A helical surface rich in arginine and lysine sets a chemical problem for a binder. Covering these charged groups strips away their water, a cost that new interactions must repay, while the small and nonpolar residues between them call for a close fit. Here that surface belongs to a cytosolic protein, possibly a single domain of it, and the binder is a nanobody. All structures and effects on binding below come from computation, with none measured experimentally.

Target sequence: MSHHKHRRSIVNRLARIEGHVRSIKEMAQQDRDCGDLLIQIAAVRKALDNTGKLILRDHLEGCVVEAIRSGNQEKVLGDLKDALDKFIR

Starting nanobody: DVQLVESGGGLVQAGGSLGLSCAASGTIADFNEMGWYRQAPGKQREMVATSFSAGGTNYADSAKGRFTISRDNAKNTVYLQMNSLKPEDTAVYYCNYYQIGPSFEDYDYWGQGTQVTVSS

Structure prediction before any mutation:
């Protein structure tokens, strides 16, 4: 469970994203300009992307440790490729 | 780097009002969120109100209707007007500046905190 070392940061990032999305909903309800809404949506997309990259980095670090300790590098590499394929799509 | 200078706070009677301000200086990103968090003794730090650089605000349920966050982008300064204060609002109030960084990095800066005490 090596990915636990960044769990608090990921939760905090998602909490900020949640609040940001709520703010965008309120802006839309107030008929704010389309350009303003798109700017905020772009910021949320970037924040989600960064959060996903952090999760992936933590997974990669855990995979390296697992491969060294277990000697089962083929399984670990397979698991990593699956995670990358799911995120990068 | 970003530096935060907080001002305001103090002692006030229940039902009273206080204003807080926080000025950010240094390298300010186009996309940023500034706002106020608070921490009462024995409790976790919680969000009070935040303001996004392009507009939009977020309030905790406990702050809605009583607190107003506003922003002066020219001065990179946020203000929190706190009205109808209750003893439950007693806490250290921290300014926060948050920006999305490249790749894995997000930048999170905190002020030194200012005490708000609401007497009954």
């Amino acid at each position: 469970m090596s990915h636990h070392k960044h769990r608090r940061s990921i939760v905090n990032r998602l909490a900020r994203i949640e609040g940001h999305v709520r703010s965008i909903k309120e802006m839309a309800q107030q008929d704010r300009d389309c350009g303003d809404l798109l700017i905020q949506i772009a910021a949320v997309r970037k924040a989600l992307d960064n959060t996903g990259k952090l999760i992936l980095r933590d997974h990669l670090e855990g995979c390296v440790v697992e491969a060294i300790r277990s000697g089962n590098q083929e399984k670990v590499l397979g698991d990593l490729k699956d995670a990358l394929d799911k995120f990068i799509r | 780097d970003v530096q935060l200078v907080e001002s305001g706070g103090g002692l006030v009677q229940a039902g009273g009002s206080l204003g807080l301000s926080c000025a950010a200086s240094g390298t300010i990103a186009d996309f940023n969120e500034m706002g106020w968090y608070r921490q009462a003794p024995g409790k976790q730090r919680e969000m009070v109100a935040t303001s996004f650089s392009a507009g939009g605000t977020n309030y905790a349920d406990s702050a809605k209707g009583r607190f107003t966050i506003s922003r002066d982008n020219a001065k990179n300064t946020v203000y929190l007007q706190m009205n109808s204060l209750k003893p439950e609002d007693t806490a250290v109030y921290y300014c926060n500046y948050y920006q999305i960084g490249p790749s894995f990095e997000d930048y999170d800066y905190w002020g030194q905190g200012t005490q708000v005490t609401v007497s009954s």

Numbering runs sequentially along each chain, without an antibody scheme. Mutations are always in the binder, and each candidate is built from and compared with the working design, the best so far.

What happens when the starting nanobody receives F to Y at position 52, in CDR2?

Result: The modelled interface improves greatly, and this candidate becomes the working design. The binder's F52 rests against target H20 and S23. Tyrosine keeps that packing and adds hydrogen bonding to the target backbone at G19 and H20, so its hydroxyl probably anchors a ring that already fits. Nearby, binder G55 gains a backbone hydrogen bond to target Q40, although binder Y37 and N58 lose theirs to target R16 and G19, respectively.

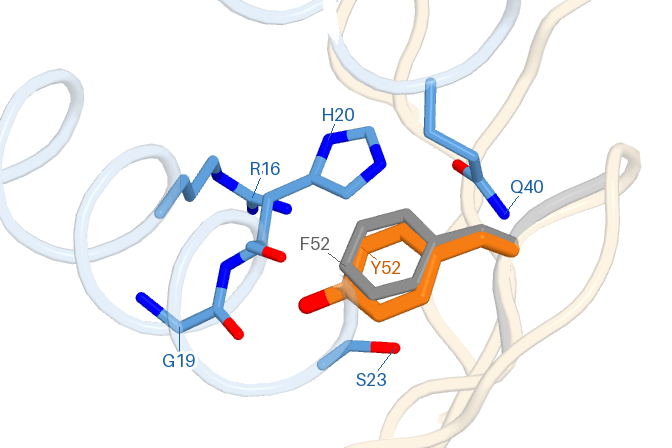
F to Y at position 52 near target G19, H20 and S23, with the old side chain gray, the new one orange and target residues blue. Each close-up shows one of several predicted models, with close polar atoms joined by dashes; the discussion ignores those that don't recur across predictions.

How does G to V at position 101, in CDR3, affect the design?

Result: It is predicted to be deleterious and is set aside. Valine preserves the glycine's backbone hydrogen bond to target N50. However, binder S103 loses its own bond to N50, and binder F104 leaves target L54. A branched residue may sit awkwardly in the loop as it is currently sequenced.

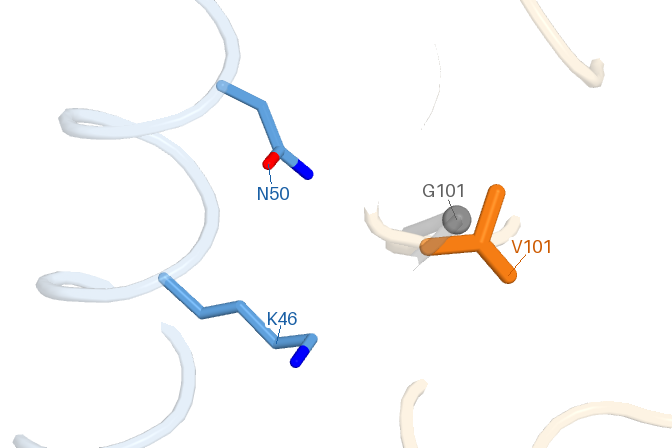
G to V at position 101, with target K46 and N50.

What about P to N at position 102, next along CDR3?

Result: The mutation is predicted to be neutral, so the working design stays. Proline and asparagine both merely graze target K46 and N50, and the new amide finds no steady partner. Binder F104 loses contact with target L54 at no evident cost.

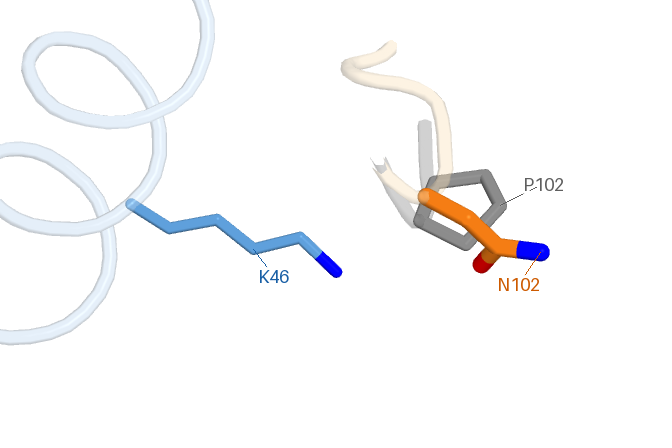
P to N at position 102, beside target K46.

What follows from combining F to L at position 31 in CDR1, Y to T at position 52, and D to N at position 108 in CDR3?

Result: Predicted affinity is lower, and the combination is dropped. The nanobody adopts a different pose. Binder residue 31 moves from target I39 to H20, A43 and V44. Binder T52 touches target H20 and hydrogen-bonds to S23 but lacks tyrosine's bonds to the target backbone. The uncharged binder N108 gives up the salt bridge to target R16. Any of these could contribute.

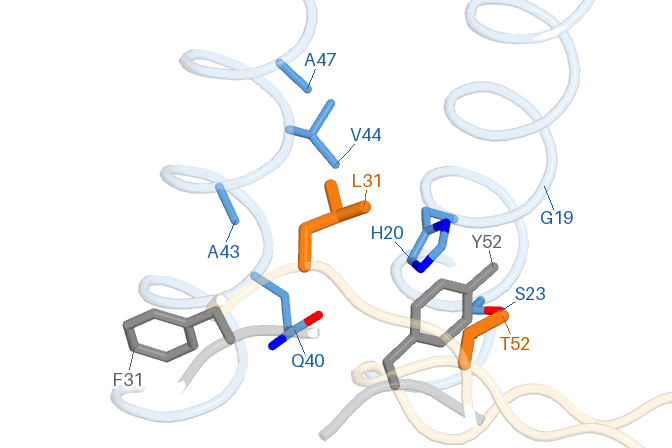
Y to T at position 52 and F to L at position 31, with target H20, S23, A43 and V44.

What does Y to G at position 52 do by itself?

Result: The modelled interface deteriorates sharply, and tyrosine stays. The model cannot place this candidate reliably, so no new contacts can be described. Glycine removes both the ring that lies against target H20 and S23 and the hydroxyl, suggesting that this side chain helps seat the whole nanobody.

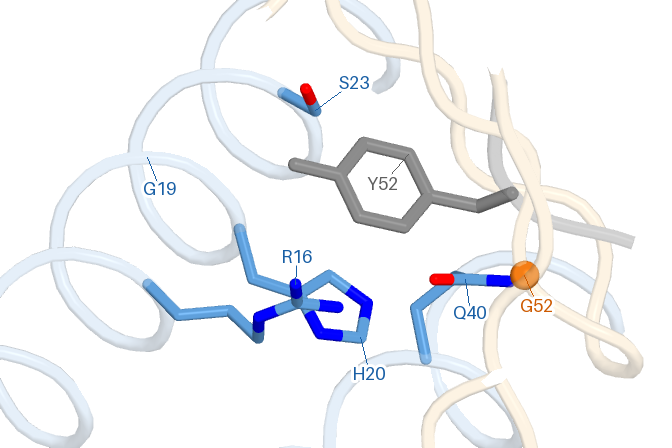
Y to G at position 52, with target G19, H20 and S23.

And Y to S at position 52?

Result: This is predicted to be highly damaging and is also discarded. Again, no dependable binding arrangement emerges. Serine has a hydroxyl, but it is probably too short to reach the target backbone at G19 and H20 or to fill the ring's space.

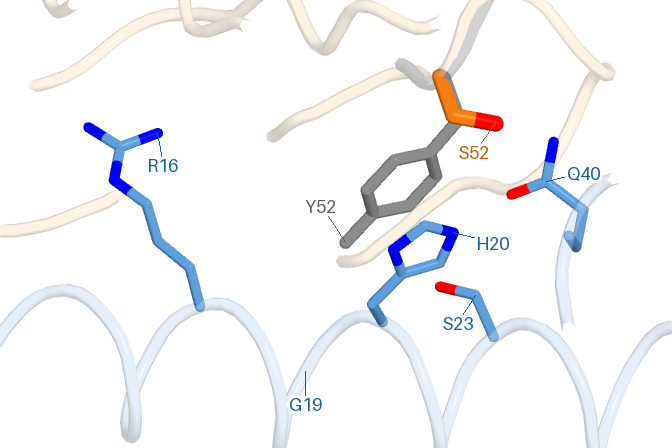
Y to S at position 52, with target G19, H20 and S23.

How does the interface respond to E to L at position 33, in CDR1?

Result: Predicted affinity is lower, so glutamate is retained. Binder E33 forms a salt bridge with target R16, whereas leucine can only lean against the arginine. Binder Y52 also shifts, and binder F31 trades target I39 for H20. Nonpolar contact appears to be a poor substitute for charge pairing here.

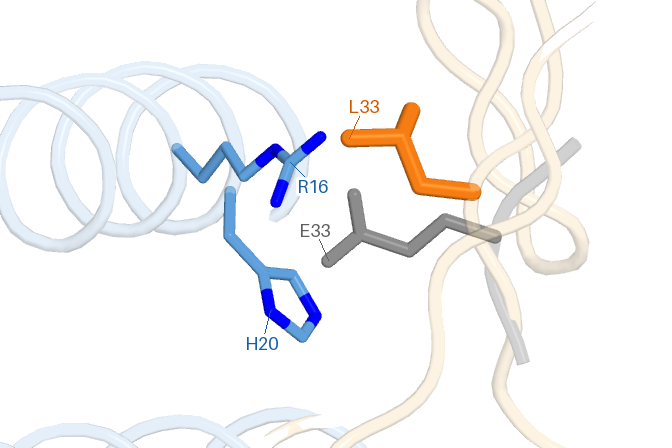
E to L at position 33, with target R16 and H20.

What is the effect of A to K at position 54, in CDR2?

Result: The mutation is predicted to be beneficial and joins Y52 in the working design. Alanine touches target Q40. Lysine lies against target I39 and hydrogen-bonds to Q40 through its backbone, while binder F31 gains contact with target H20, Q40 and A43. No salt bridge appears, so the gain plausibly comes from lysine's long hydrocarbon stem and a snugger fit nearby.

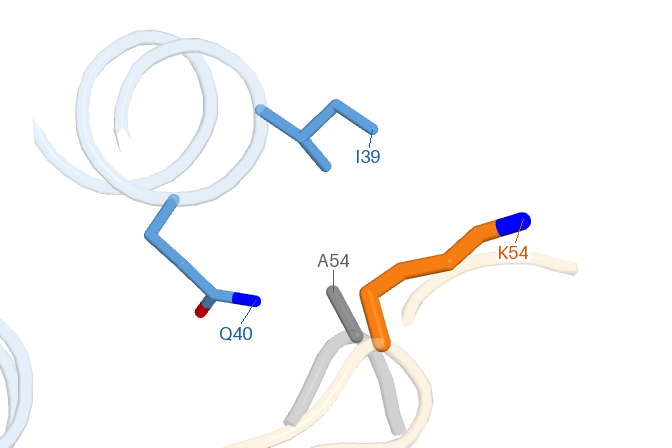
A to K at position 54, with target I39 and Q40.

Suppose a candidate carries Y to K at position 52, G to A at position 56 in CDR2, and F to Y at position 104 in CDR3. How does it fare?

Result: The modelled interface deteriorates severely, and none of these mutations is kept. The complex is too uncertain for its contacts to be read. Beforehand, binder Y52 engages target H20 and S23, binder G56 skims target S23 and M27, and binder F104 lies against target K53, L54 and R57. Losing tyrosine is a reasonable suspect given the earlier candidates, but its share cannot be separated out.

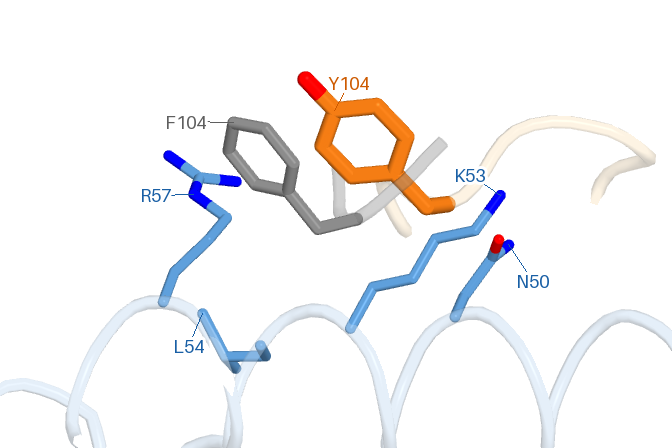
F to Y at position 104, with target K53, L54 and R57.

What does G to V at position 101 do now that binder K54 is present?

Result: Once more it is predicted to be deleterious, and the working design is unchanged. The backbone bond to target N50 survives, but binder P102 loses its backbone bond to target K46, and binder F31 withdraws from target H20 and Q40. New hydrogen bonds from binder E105 to target R13 and from binder D106 to target S9 apparently do not compensate.

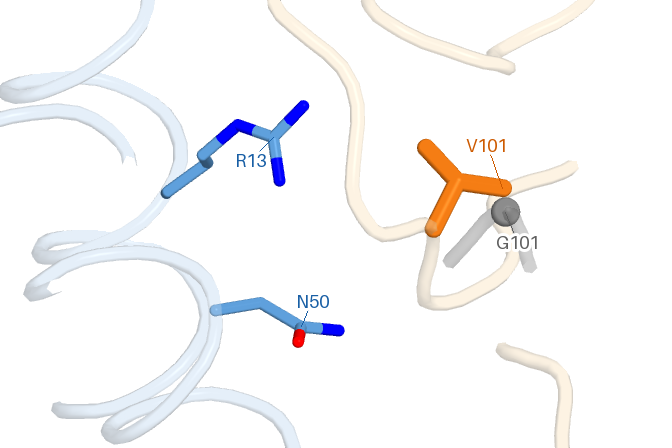
G to V at position 101, with target R13 and N50.

How much difference does N to D at position 58, in CDR2, make?

Result: It is predicted to be tolerated, with no clear gain, and is not adopted. Both residues sit against target G19, and aspartate adds a salt bridge to target R22. The pair may repay only the cost of displacing its water, so a new salt bridge need not mean a better design.

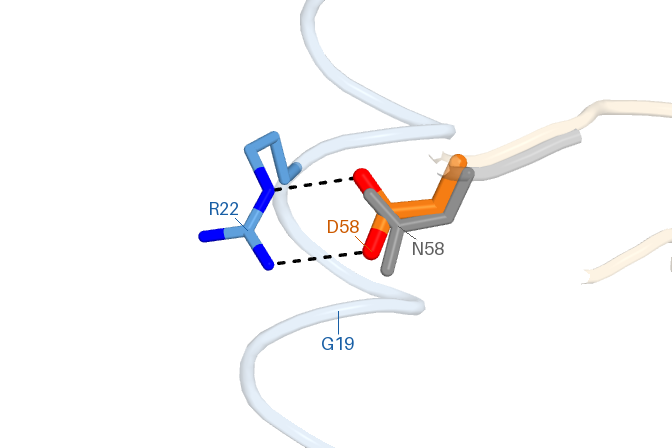
N to D at position 58, with target G19 and R22.

What comes of F to S at position 104?

Result: Predicted affinity is essentially unchanged, and phenylalanine remains. Serine keeps the backbone hydrogen bond to target R13 and the contact with target K53 and L54, and it replaces packing against target R57 with a hydrogen bond. The ring seems dispensable here, perhaps because the backbone does much of the work.

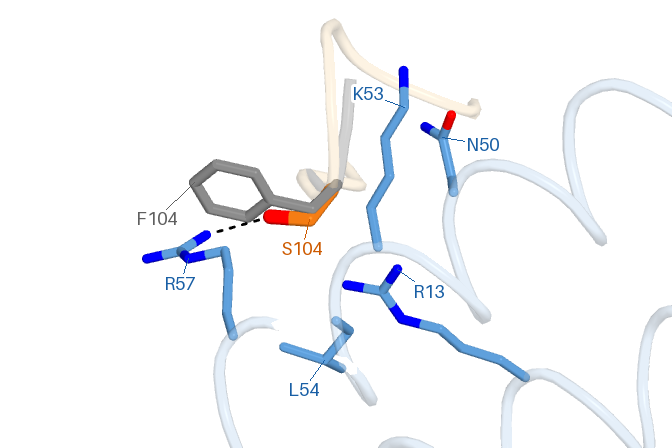
F to S at position 104, with target R13, K53, L54 and R57.

How does CDR3 respond to G to V at position 101, P to A at position 102 and S to E at position 103 together?

Result: The combination is predicted to be advantageous and enters the working design whole. Originally, binder G101 and S103 bond through their backbones to target N50, and binder P102 to target K46. Now binder V101 rests against target K46, and the backbone of binder A102 bonds to target R13 and N50. Binder E103 makes a backbone bond to target R13 and a salt bridge to K53, while binder Y37 regains target R16.

Valine alone lowers predicted affinity, so its effect may depend on its neighbors. Replacing the rigid proline could let the loop settle differently, but no single mutation can take the credit.

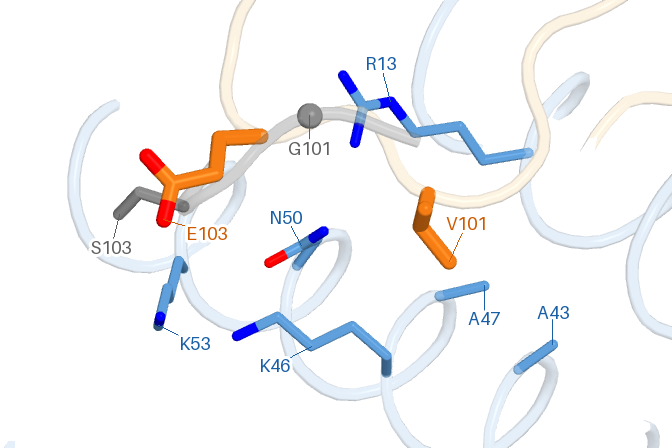
S to E at position 103 and G to V at position 101, with target R13, K46, N50 and K53.

Where does E to V at position 33 lead?

Result: Predicted affinity is far lower, so the candidate is abandoned. The salt bridge to target R16 disappears, valine makes no lasting contact with the target, and binder Y37 loses its bond to R16 too. Together with the leucine candidate, this suggests that the arginine needs an acidic partner at this position.

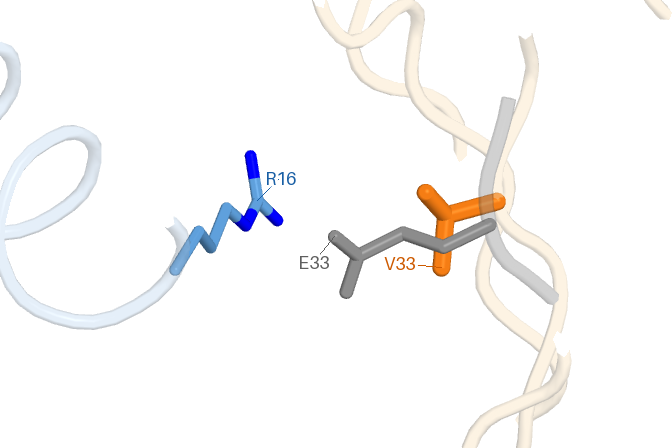
E to V at position 33, beside target R16.

What happens with T to L at position 57, in CDR2?

Result: The mutation is predicted to be strongly deleterious, and threonine stays. Both residues make the same backbone hydrogen bond to target S23, and the only contact lost is between binder F31 and target I39. The contacts do not explain so large an effect.

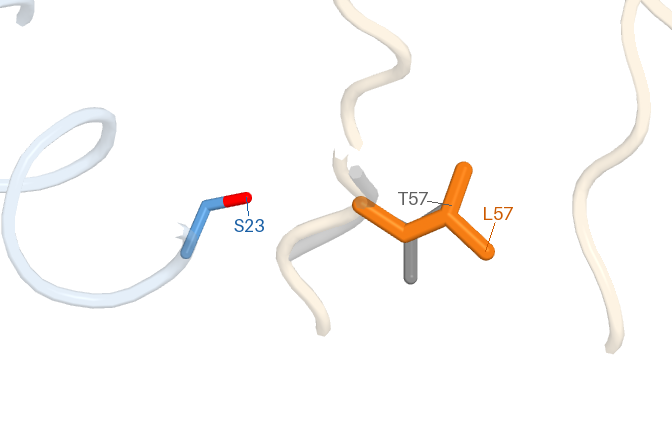
T to L at position 57, beside target S23.

How does D to T at position 106, in CDR3, play out?

Result: The modelled interface deteriorates markedly, and aspartate is kept. Binder D106 forms a salt bridge with target R13 and a hydrogen bond to target S9, whereas threonine only brushes R13. Binder A102 also loses its bond to R13, and binder V101 leaves target K46. The carboxylate probably holds the arginine where the loop's backbone can engage it.

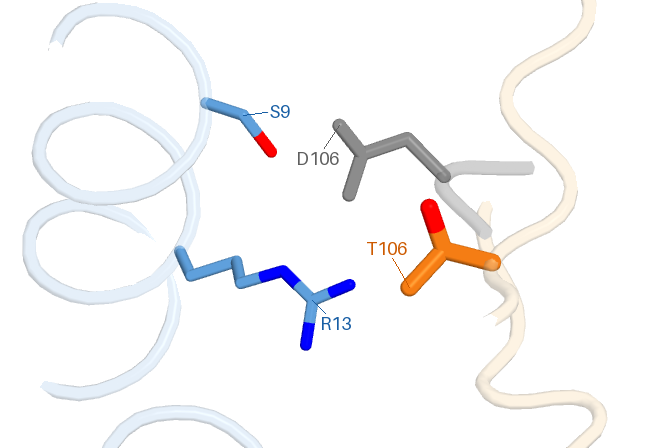
D to T at position 106, with target S9 and R13.

The best design overall carries Y52, K54, V101, A102 and E103. Its predicted binding is far better than that of the starting nanobody, though confidence in the modelled interface is only moderate.

Final nanobody: DVQLVESGGGLVQAGGSLGLSCAASGTIADFNEMGWYRQAPGKQREMVATSYSKGGTNYADSAKGRFTISRDNAKNTVYLQMNSLKPEDTAVYYCNYYQIVAEFEDYDYWGQGTQVTVSS

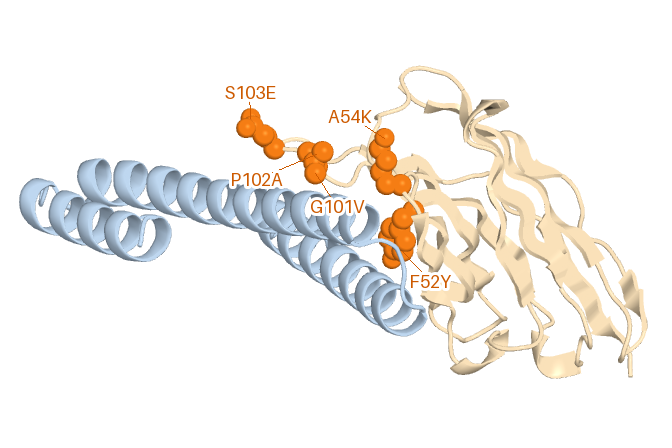
The final complex, with the target pale blue, the binder pale orange and side chains that differ from the start as orange spheres.

For this target, the predictions favor acidic partners for R13 and R16. Binder D106 serves the first, along with the CDR3 backbone from 102 to 105. Binder E33 serves the second, supported by D108, Y37, N96 and Y98. They also favor tyrosine at binder position 52, where a ring and hydroxyl suit target G19, H20 and S23, along with lysine at 54 beside target I39 and threonine over leucine at 57. Binder V101, A102 and E103 are favored as a set, facing target K46, N50 and K53.

Binder positions 58 and 104 show some latitude in the models. The changes to avoid, on these predictions, are small residues at 52, uncharged replacements at 33 or 106, and valine at 101 without the accompanying loop mutations.